Biochemist: Which surface of the target does this minibinder cover? The target is a thermonuclease family protein from a Gammaproteobacteria bacterium, possibly a single domain of it, and the binder has 71 residues.

Target: MCTVAGHLPGRVVRVLDGDRIVIDQRGVQTQVALAGIDAPELNQPWGQTAAAELYRTLGGAFVVVETATGNRNGVYGRIVFESRDIALDLLRLGLAWSTEPRDPGDARPHPYNVAEESARAARRGLWSDPTPIPPWEWRRHGPDAAD

Starting binder: SPEAIIEAFKGMDLDQQKRFLTQFQRENEHEPSSDEEEDEEFRVPRLSPEIQKLADRLFDIKVRKMIAEAQ

Predicted structure:
Amino acid sequence: MCTVAGHLPGRVVRVLDGDRIVIDQRGVQTQVALAGIDAPELNQPWGQTAAAELYRTLGGAFVVVETATGNRNGVYGRIVFESRDIALDLLRLGLAWSTEPRDPGDARPHPYNVAEESARAARRGLWSDPTPIPPWEWRRHGPDAAD
Amino acid sequence: SPEAIIEAFKGMDLDQQKRFLTQFQRENEHEPSSDEEEDEEFRVPRLSPEIQKLADRLFDIKVRKMIAEAQ
Repeated sequence: MCTVAGHLPGRVVRVLDGDRIVIDQRGVQTQVALAGIDAPELNQPWGQTAAAELYRTLGGAFVVVETATGNRNGVYGRIVFESRDIALDLLRLGLAWSTEPRDPGDARPHPYNVAEESARAARRGLWSDPTPIPPWEWRRHGPDAAD
Repeated sequence: SPEAIIEAFKGMDLDQQKRFLTQFQRENEHEPSSDEEEDEEFRVPRLSPEIQKLADRLFDIKVRKMIAEAQ
């Protein structure tokens, strides 16, 4: 469960990939990763599409990032923009994987897990591929594995 | 004028302020800082320094209002 600890306002000035952006606040730029999801890397199938969708939605937008914790290298946070949870929308489109824990006995699964399952059932986005590679596996064995 | 814009903005509710900032950004992004590399990196065109200062002030006002209303 993500606990919101703070708010980081800024204008989105760059999208790095389908789950990472850069916001600018008075000249200070901060890299923000969308909490609770993991999107395909830019060089991974669907990665350009996920980044393009995030750019379409948030590029140039003024947002407040709801952070759980922060550090000087970057933050993980949740962005609600125009009354929509952006990570949730990406999941519904099949443009990201939920990283929220799955409790088999939980009568009320996390909304991100529900959104991913909806995209899987509809074969949206990356779920149209019969054997999609998760980004965490892609990072281990793909072209960007050097880091 | 910047002060007239700020005063009008202060009188808006949060939904109006959100829409204003979205439109303000769109109308003022004609600054030609973007190039082909920015599209590949998904970089947003820059605002001019004077417009950026105004945008920062407007957004600060909106954030303060948002916090006050959430109490």

Structural biologist: It covers several strands and a neighboring helix. In a binder loop, Phe42 and Val44 form backbone hydrogen bonds with target Val15 and Val13. The binder's second and third helices lie around target Phe62, and binder Asp60 makes a salt bridge with target Arg26. All structures and outcomes here are computed estimates, not measurements.

Biochemist: What happens with valine in place of the binder's Glu41 and histidine in place of Val44?

Structural biologist: That mutant ranks worse. Glu41 only grazes the target, whereas Val44 rests against target Val13, Gly59 and Gly60. The mutant cannot be placed reliably, so its contacts are unknown and neither mutation can be singled out.

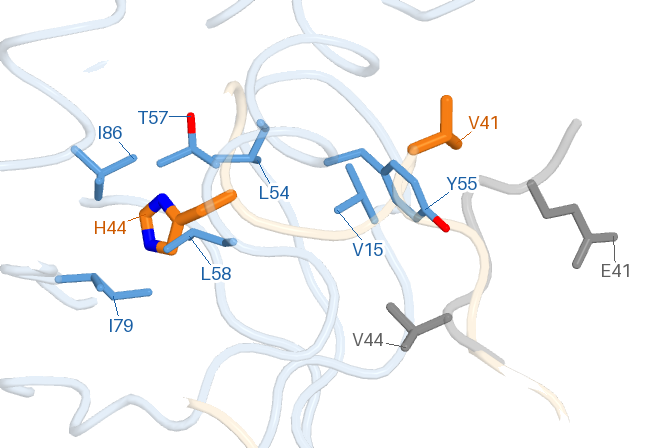
Histidine in place of Val44 and valine in place of Glu41, overlaid on the earlier pose, with old side chains gray, new ones orange and target residues, including Val15 and Tyr55, blue. Dashes in these pictures mark polar contacts in a single prediction; some don't hold up in repeat predictions, and the text doesn't count them.

Biochemist: And aspartate in place of Glu40?

Structural biologist: It is predicted to be neutral. Neither acidic side chain holds a contact with the target, though binder Lys18 leaves target Glu82. The starting design stays.

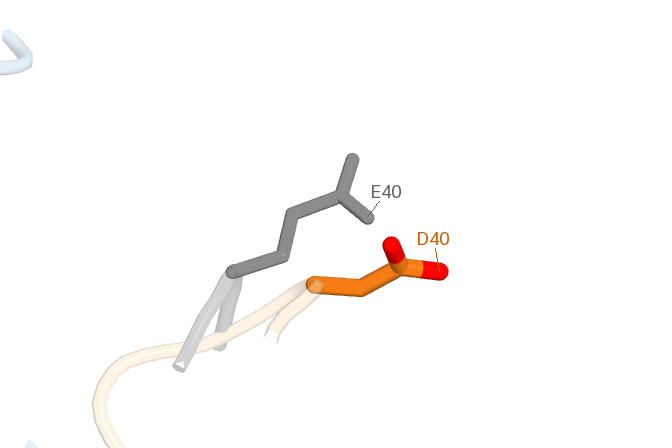
Aspartate in place of Glu40, with no target residue nearby.

Biochemist: How about leucine in place of Phe42, with proline in place of Leu47?

Structural biologist: The pair is computed to be unfavorable. Phe42 nestles among target Val15, Ala51, Ala52 and Tyr55, and Leu47 meets target Arg11. Leucine may fill the ring's space poorly, or proline may constrain the loop, but there is no dependable pose to check.

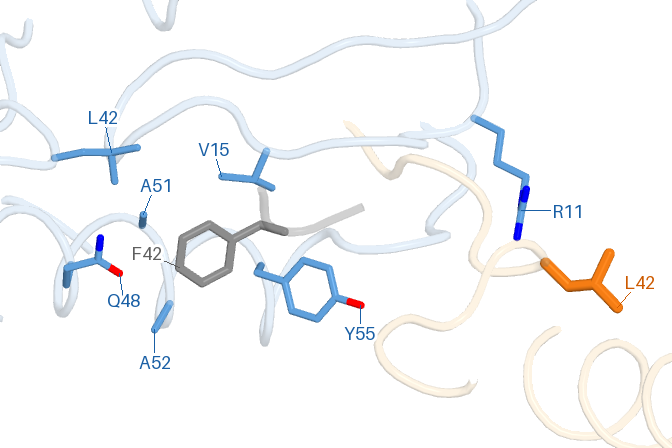
Leucine in place of Phe42, overlaid on the earlier pose near target Val15, Ala51, Ala52 and Tyr55.

Biochemist: What about glutamate in place of Asp15 and alanine in place of Lys18?

Structural biologist: The modelled interface improves greatly, making this the best design so far. Asp15 has no stable partner, and Glu15 just brushes target Ser83. Lys18 lies against target Glu82, while Ala18 meets target Phe62. Binder Thr22 gains a hydrogen bond to that phenylalanine's backbone, and binder Gln25 gains one to target Arg11, although binder Glu29 loses its salt bridge there. Perhaps the small alanine lets the helix settle closer, but the mutations are not separated. Both carry forward.

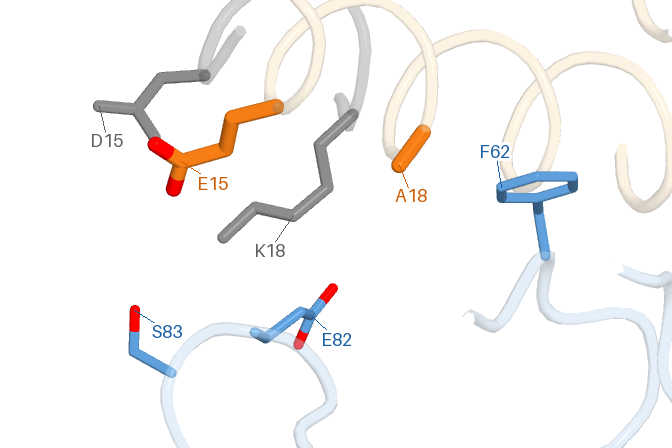
Alanine in place of Lys18 and glutamate in place of Asp15, with target Phe62, Glu82 and Ser83.

Biochemist: On that design, what do valine in place of Thr22 and tyrosine in place of Val44 do?

Structural biologist: They rank far worse. Valine lacks threonine's hydroxyl, loses its hydrogen bond and scarcely reaches target Phe81, while binder Ala18 leaves target Phe62. Tyr44 keeps the backbone pairing and adds contact with target Tyr55. Either mutation could be responsible.

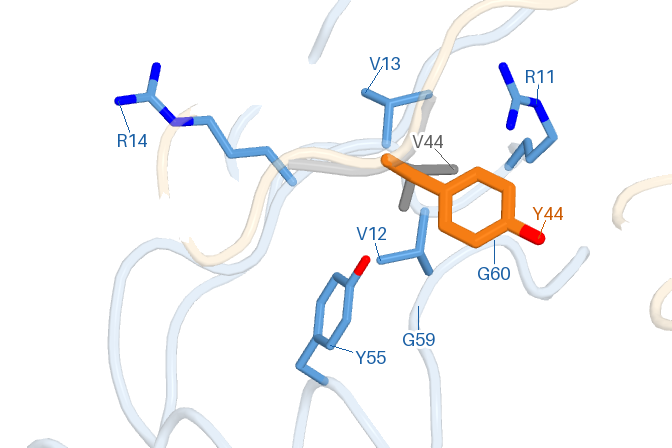
Tyrosine in place of Val44, with target Val13, Tyr55, Gly59 and Gly60.

Biochemist: And phenylalanine in place of Val44, alone?

Structural biologist: It is predicted to be strongly deleterious. The ring adds contacts with target Val12, Val15 and Tyr55, but binder Arg26 loses its hydrogen bonds to the backbone of target Thr57 and Gly59, pairing with target Glu82 instead. Accommodating the ring may disturb the second helix in this design.

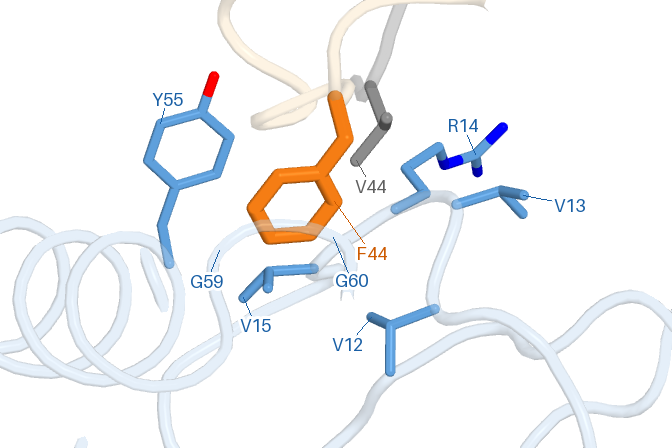
Phenylalanine in place of Val44, with target Val12, Val13, Val15 and Tyr55.

Biochemist: What of isoleucine in place of both Pro45 and Phe59?

Structural biologist: The modelled interface deteriorates sharply. Pro45 makes only glancing contact, but Phe59 sits among target Pro9, Gln25, Arg26 and Phe62. Losing that broad aromatic surface or the proline's rigidity could matter, though the mutant's placement is too uncertain to tell.

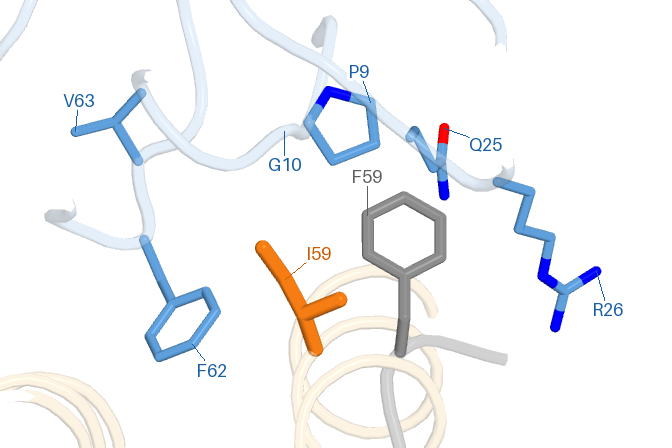
Isoleucine in place of Phe59, with target Pro9, Gln25, Arg26 and Phe62.

Biochemist: Suppose glutamine goes in place of Asp56 and alanine in place of Asp60?

Structural biologist: That is computed to be very unfavorable. Gln56 still lies against target Arg26, but Ala60 loses the salt bridge to it, and binder Ala18 and Thr22 lose contacts too. Removing negative charge beside an arginine is a plausible cost.

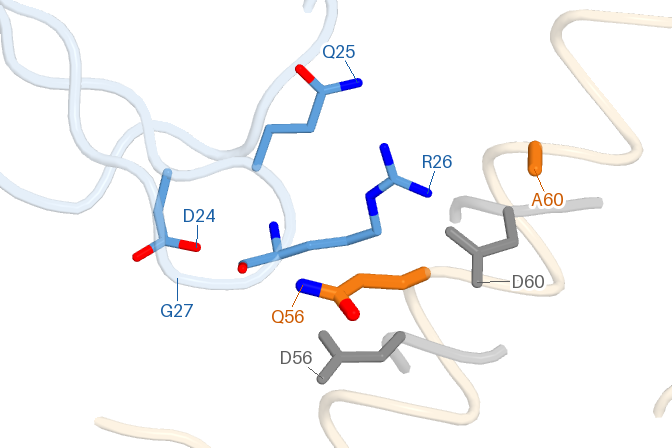
Glutamine in place of Asp56 and alanine in place of Asp60, around target Arg26.

Biochemist: How does phenylalanine in place of the binder's Lys62 fare?

Structural biologist: It ranks better and becomes the best design so far. The lysine leans on the target's Phe62, which happens to share its number. The new ring keeps that contact and adds target Pro9 and Val64. This nonpolar patch probably suits an aromatic ring more than a flexible, charged chain.

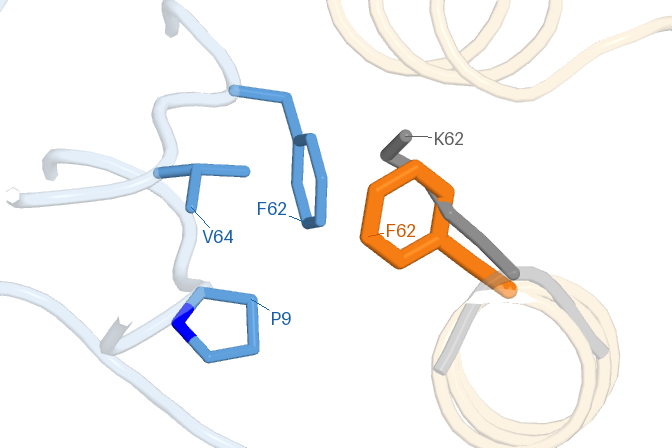
Phenylalanine in place of Lys62, with target Pro9, Phe62 and Val64.

Biochemist: Then lysine in place of Asp56, with aspartate in place of the binder's Phe62?

Structural biologist: This mutant ranks far worse. No trustworthy pose emerges, but it would put a positive charge near target Arg26 and a negative one on the nonpolar patch. Either might be costly.

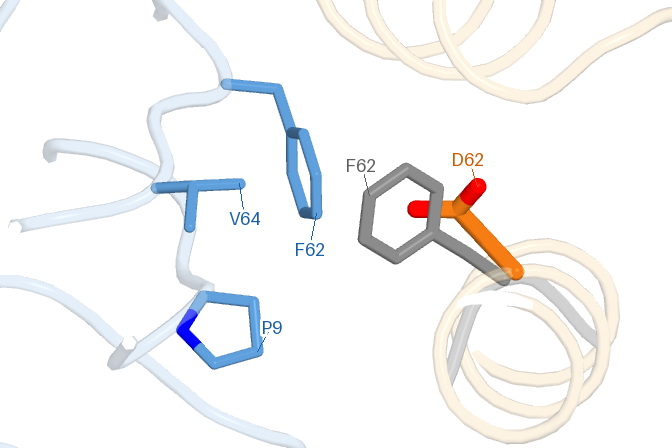
Aspartate in place of binder Phe62, overlaid on the earlier pose near target Pro9, Phe62 and Val64.

Biochemist: What does asparagine in place of Glu37 do?

Structural biologist: It is predicted to be deleterious. Neither loop residue engages the target consistently. Binder Phe62 loses touch with target Pro9, but the contacts offer no clear explanation.

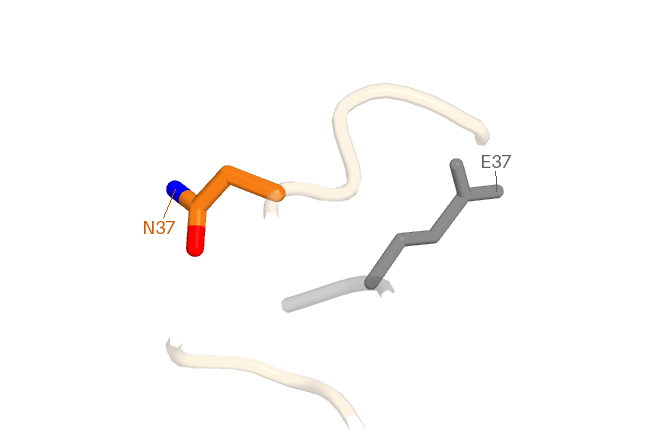
Asparagine in place of Glu37, with no target residue nearby.

Biochemist: And aspartate in place of Glu41, plus glycine in place of the binder's Phe62?

Structural biologist: The modelled interface deteriorates. In the best design so far, Glu41 forms a salt bridge with target Arg14, which the shorter aspartate hardly reaches. Glycine gives up the ring's packing altogether. Both losses may contribute.

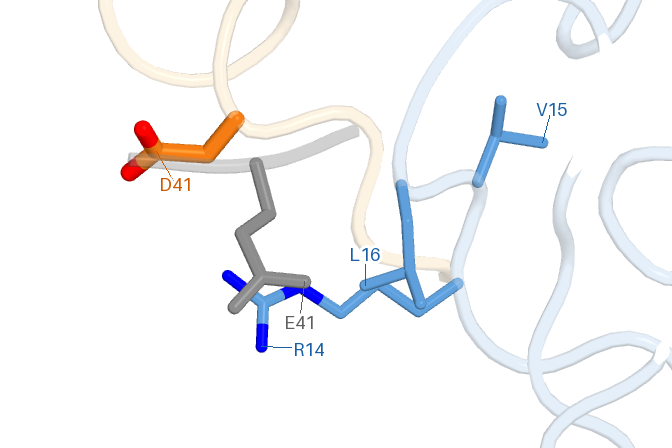
Aspartate in place of Glu41, with target Arg14, Val15 and Leu16.

Biochemist: What about methionine in place of Thr22?

Structural biologist: It is computed to be highly unfavorable. Threonine fits against target Ala61 and Phe81 and hydrogen-bonds to the backbone of target Phe62. Methionine meets target Glu82 instead, and the binder shifts. This spot seems to suit a short side chain with a hydroxyl.

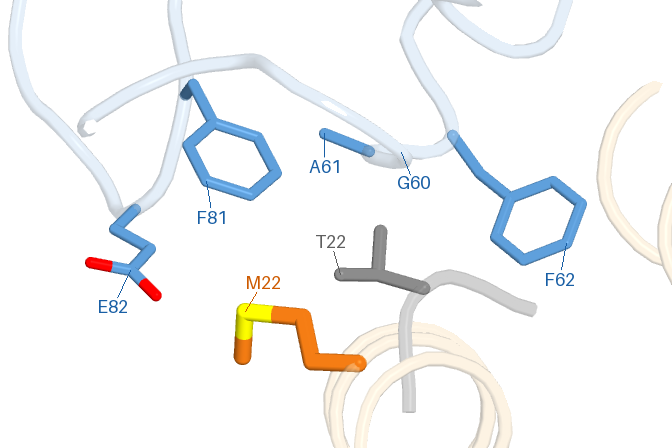
Methionine in place of Thr22, with target Ala61, Phe62, Phe81 and Glu82.

Biochemist: How about lysine in place of Arg43 and methionine in place of Asp56?

Structural biologist: Together they rank far worse. Lys43 retains the backbone hydrogen bond to target Tyr55 but no longer lies against target Arg14, and Met56 leaves target Arg26. Binder Ala18 and Thr22 also lose contacts. Any relief of repulsion between Arg43 and target Arg14 appears to be outweighed.

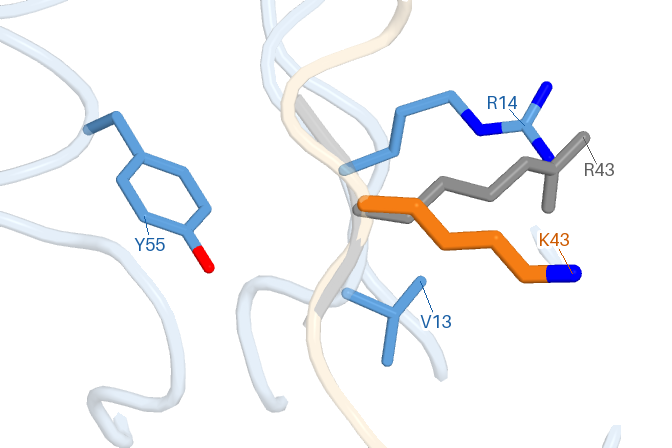
Lysine in place of Arg43, with target Val13, Arg14 and Tyr55.

Biochemist: What does phenylalanine in place of Val44 do now that the binder carries Phe62?

Structural biologist: Here it is predicted to be neutral, and valine stays. The ring preserves the backbone pairing and adds target Tyr55, while binder Arg43 loses its packing with target Arg14. This time binder Arg26 keeps its hydrogen bonds, which may explain why the same mutation is tolerated in one background and costly in another.

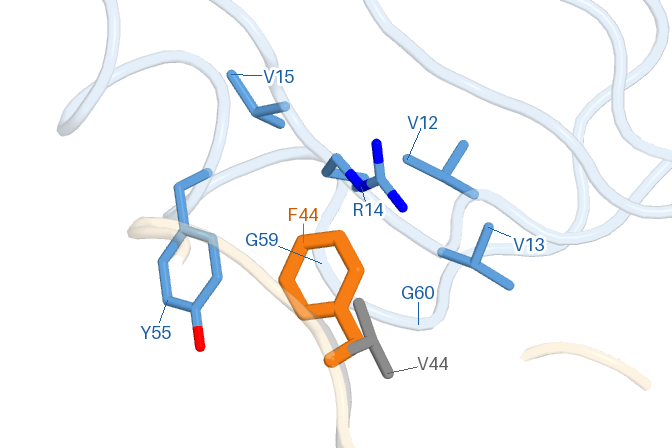
Phenylalanine in place of Val44, with target Val13, Tyr55, Gly59 and Gly60.

Biochemist: And serine in place of Ala55?

Structural biologist: It ranks about the same and is not kept. Neither residue has a lasting target contact in this design, so the added hydroxyl presumably has little to act on.

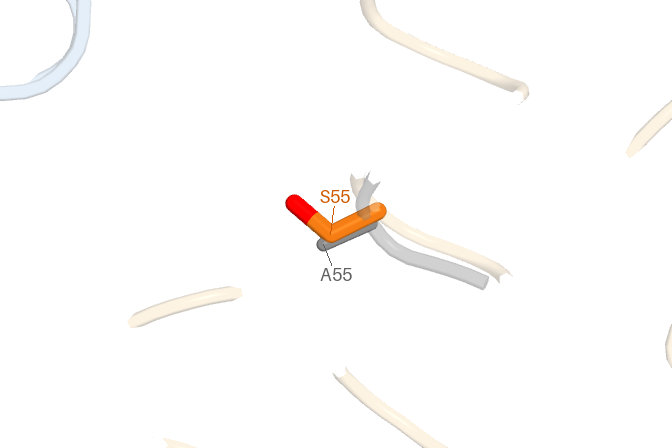
Serine in place of Ala55, with no target residue nearby.

Biochemist: What happens with glycine in place of Leu21?

Structural biologist: The mutation is computed to be neutral, so leucine remains. Most of its contact with target Phe62 disappears, and binder Asp56 and Phe59 stop packing against target Arg26. New interactions may compensate, including a hydrogen bond from binder Glu15 to target Ser83 and a salt bridge from Asp56 to target Arg11.

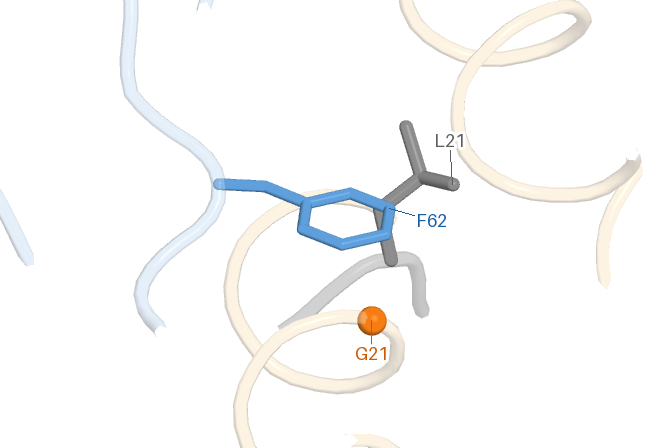
Glycine in place of Leu21, beside target Phe62.

Biochemist: And isoleucine in place of Thr22?

Structural biologist: That mutant ranks worse. Isoleucine touches target Phe81 and Glu82, but its side chain cannot hydrogen-bond to the backbone of target Phe62, and binder Ala18 again loses its contact. As with valine and methionine, the missing hydroxyl is a likely factor.

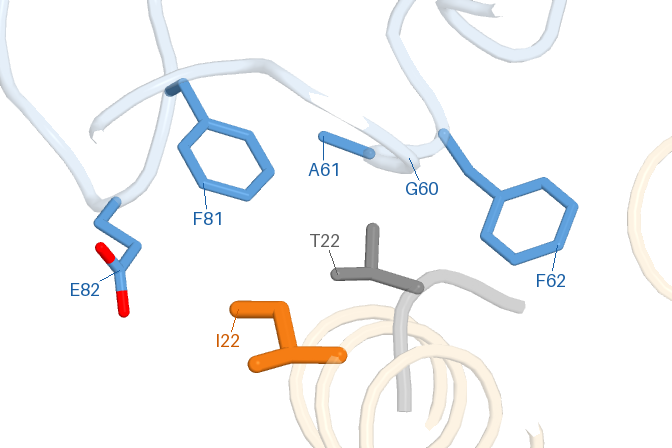
Isoleucine in place of Thr22, with target Ala61, Phe62, Phe81 and Glu82.

Biochemist: Which design is best overall?

Structural biologist: The one with glutamate in place of Asp15, alanine in place of Lys18 and phenylalanine in place of Lys62. It ranks far better than the start, and its interface is predicted with confidence.

Final binder: SPEAIIEAFKGMDLEQQARFLTQFQRENEHEPSSDEEEDEEFRVPRLSPEIQKLADRLFDIFVRKMIAEAQ

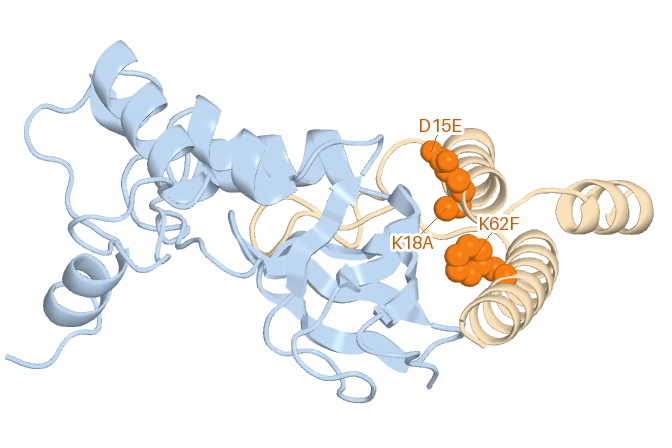
The whole final complex, with the target pale blue, the binder pale orange and side chains that differ from the start as orange spheres.

Biochemist: So what does this target want from a binder?

Structural biologist: The predictions favor nonpolar cover around target Pro9, Phe62 and Val64, with well-placed polar contacts alongside. Single mutations give the clearest support to an aromatic ring at binder position 62 and to threonine at 22, hydrogen-bonded to the target's backbone. A small residue at binder position 18 is favored together with glutamate at 15.

Paired mutations suggest, less directly, keeping the binder's aromatic Phe42 and Phe59, its acidic Asp56 and Asp60 beside target Arg26, and Glu41 within reach of target Arg14. The loop's backbone pairing with target Val13 and Val15 persists in the best design, with valine the safer choice at binder position 44, since the effect of a ring there depends on context. Binder positions 21, 40 and 55 tolerate the substitutions tried.

The predictions argue against trading binder Thr22 for a purely hydrophobic residue, putting charge on the nonpolar patch, or removing the acids near the target's arginines. Even binder Glu37, which has no regular partner, is better left acidic than turned into asparagine.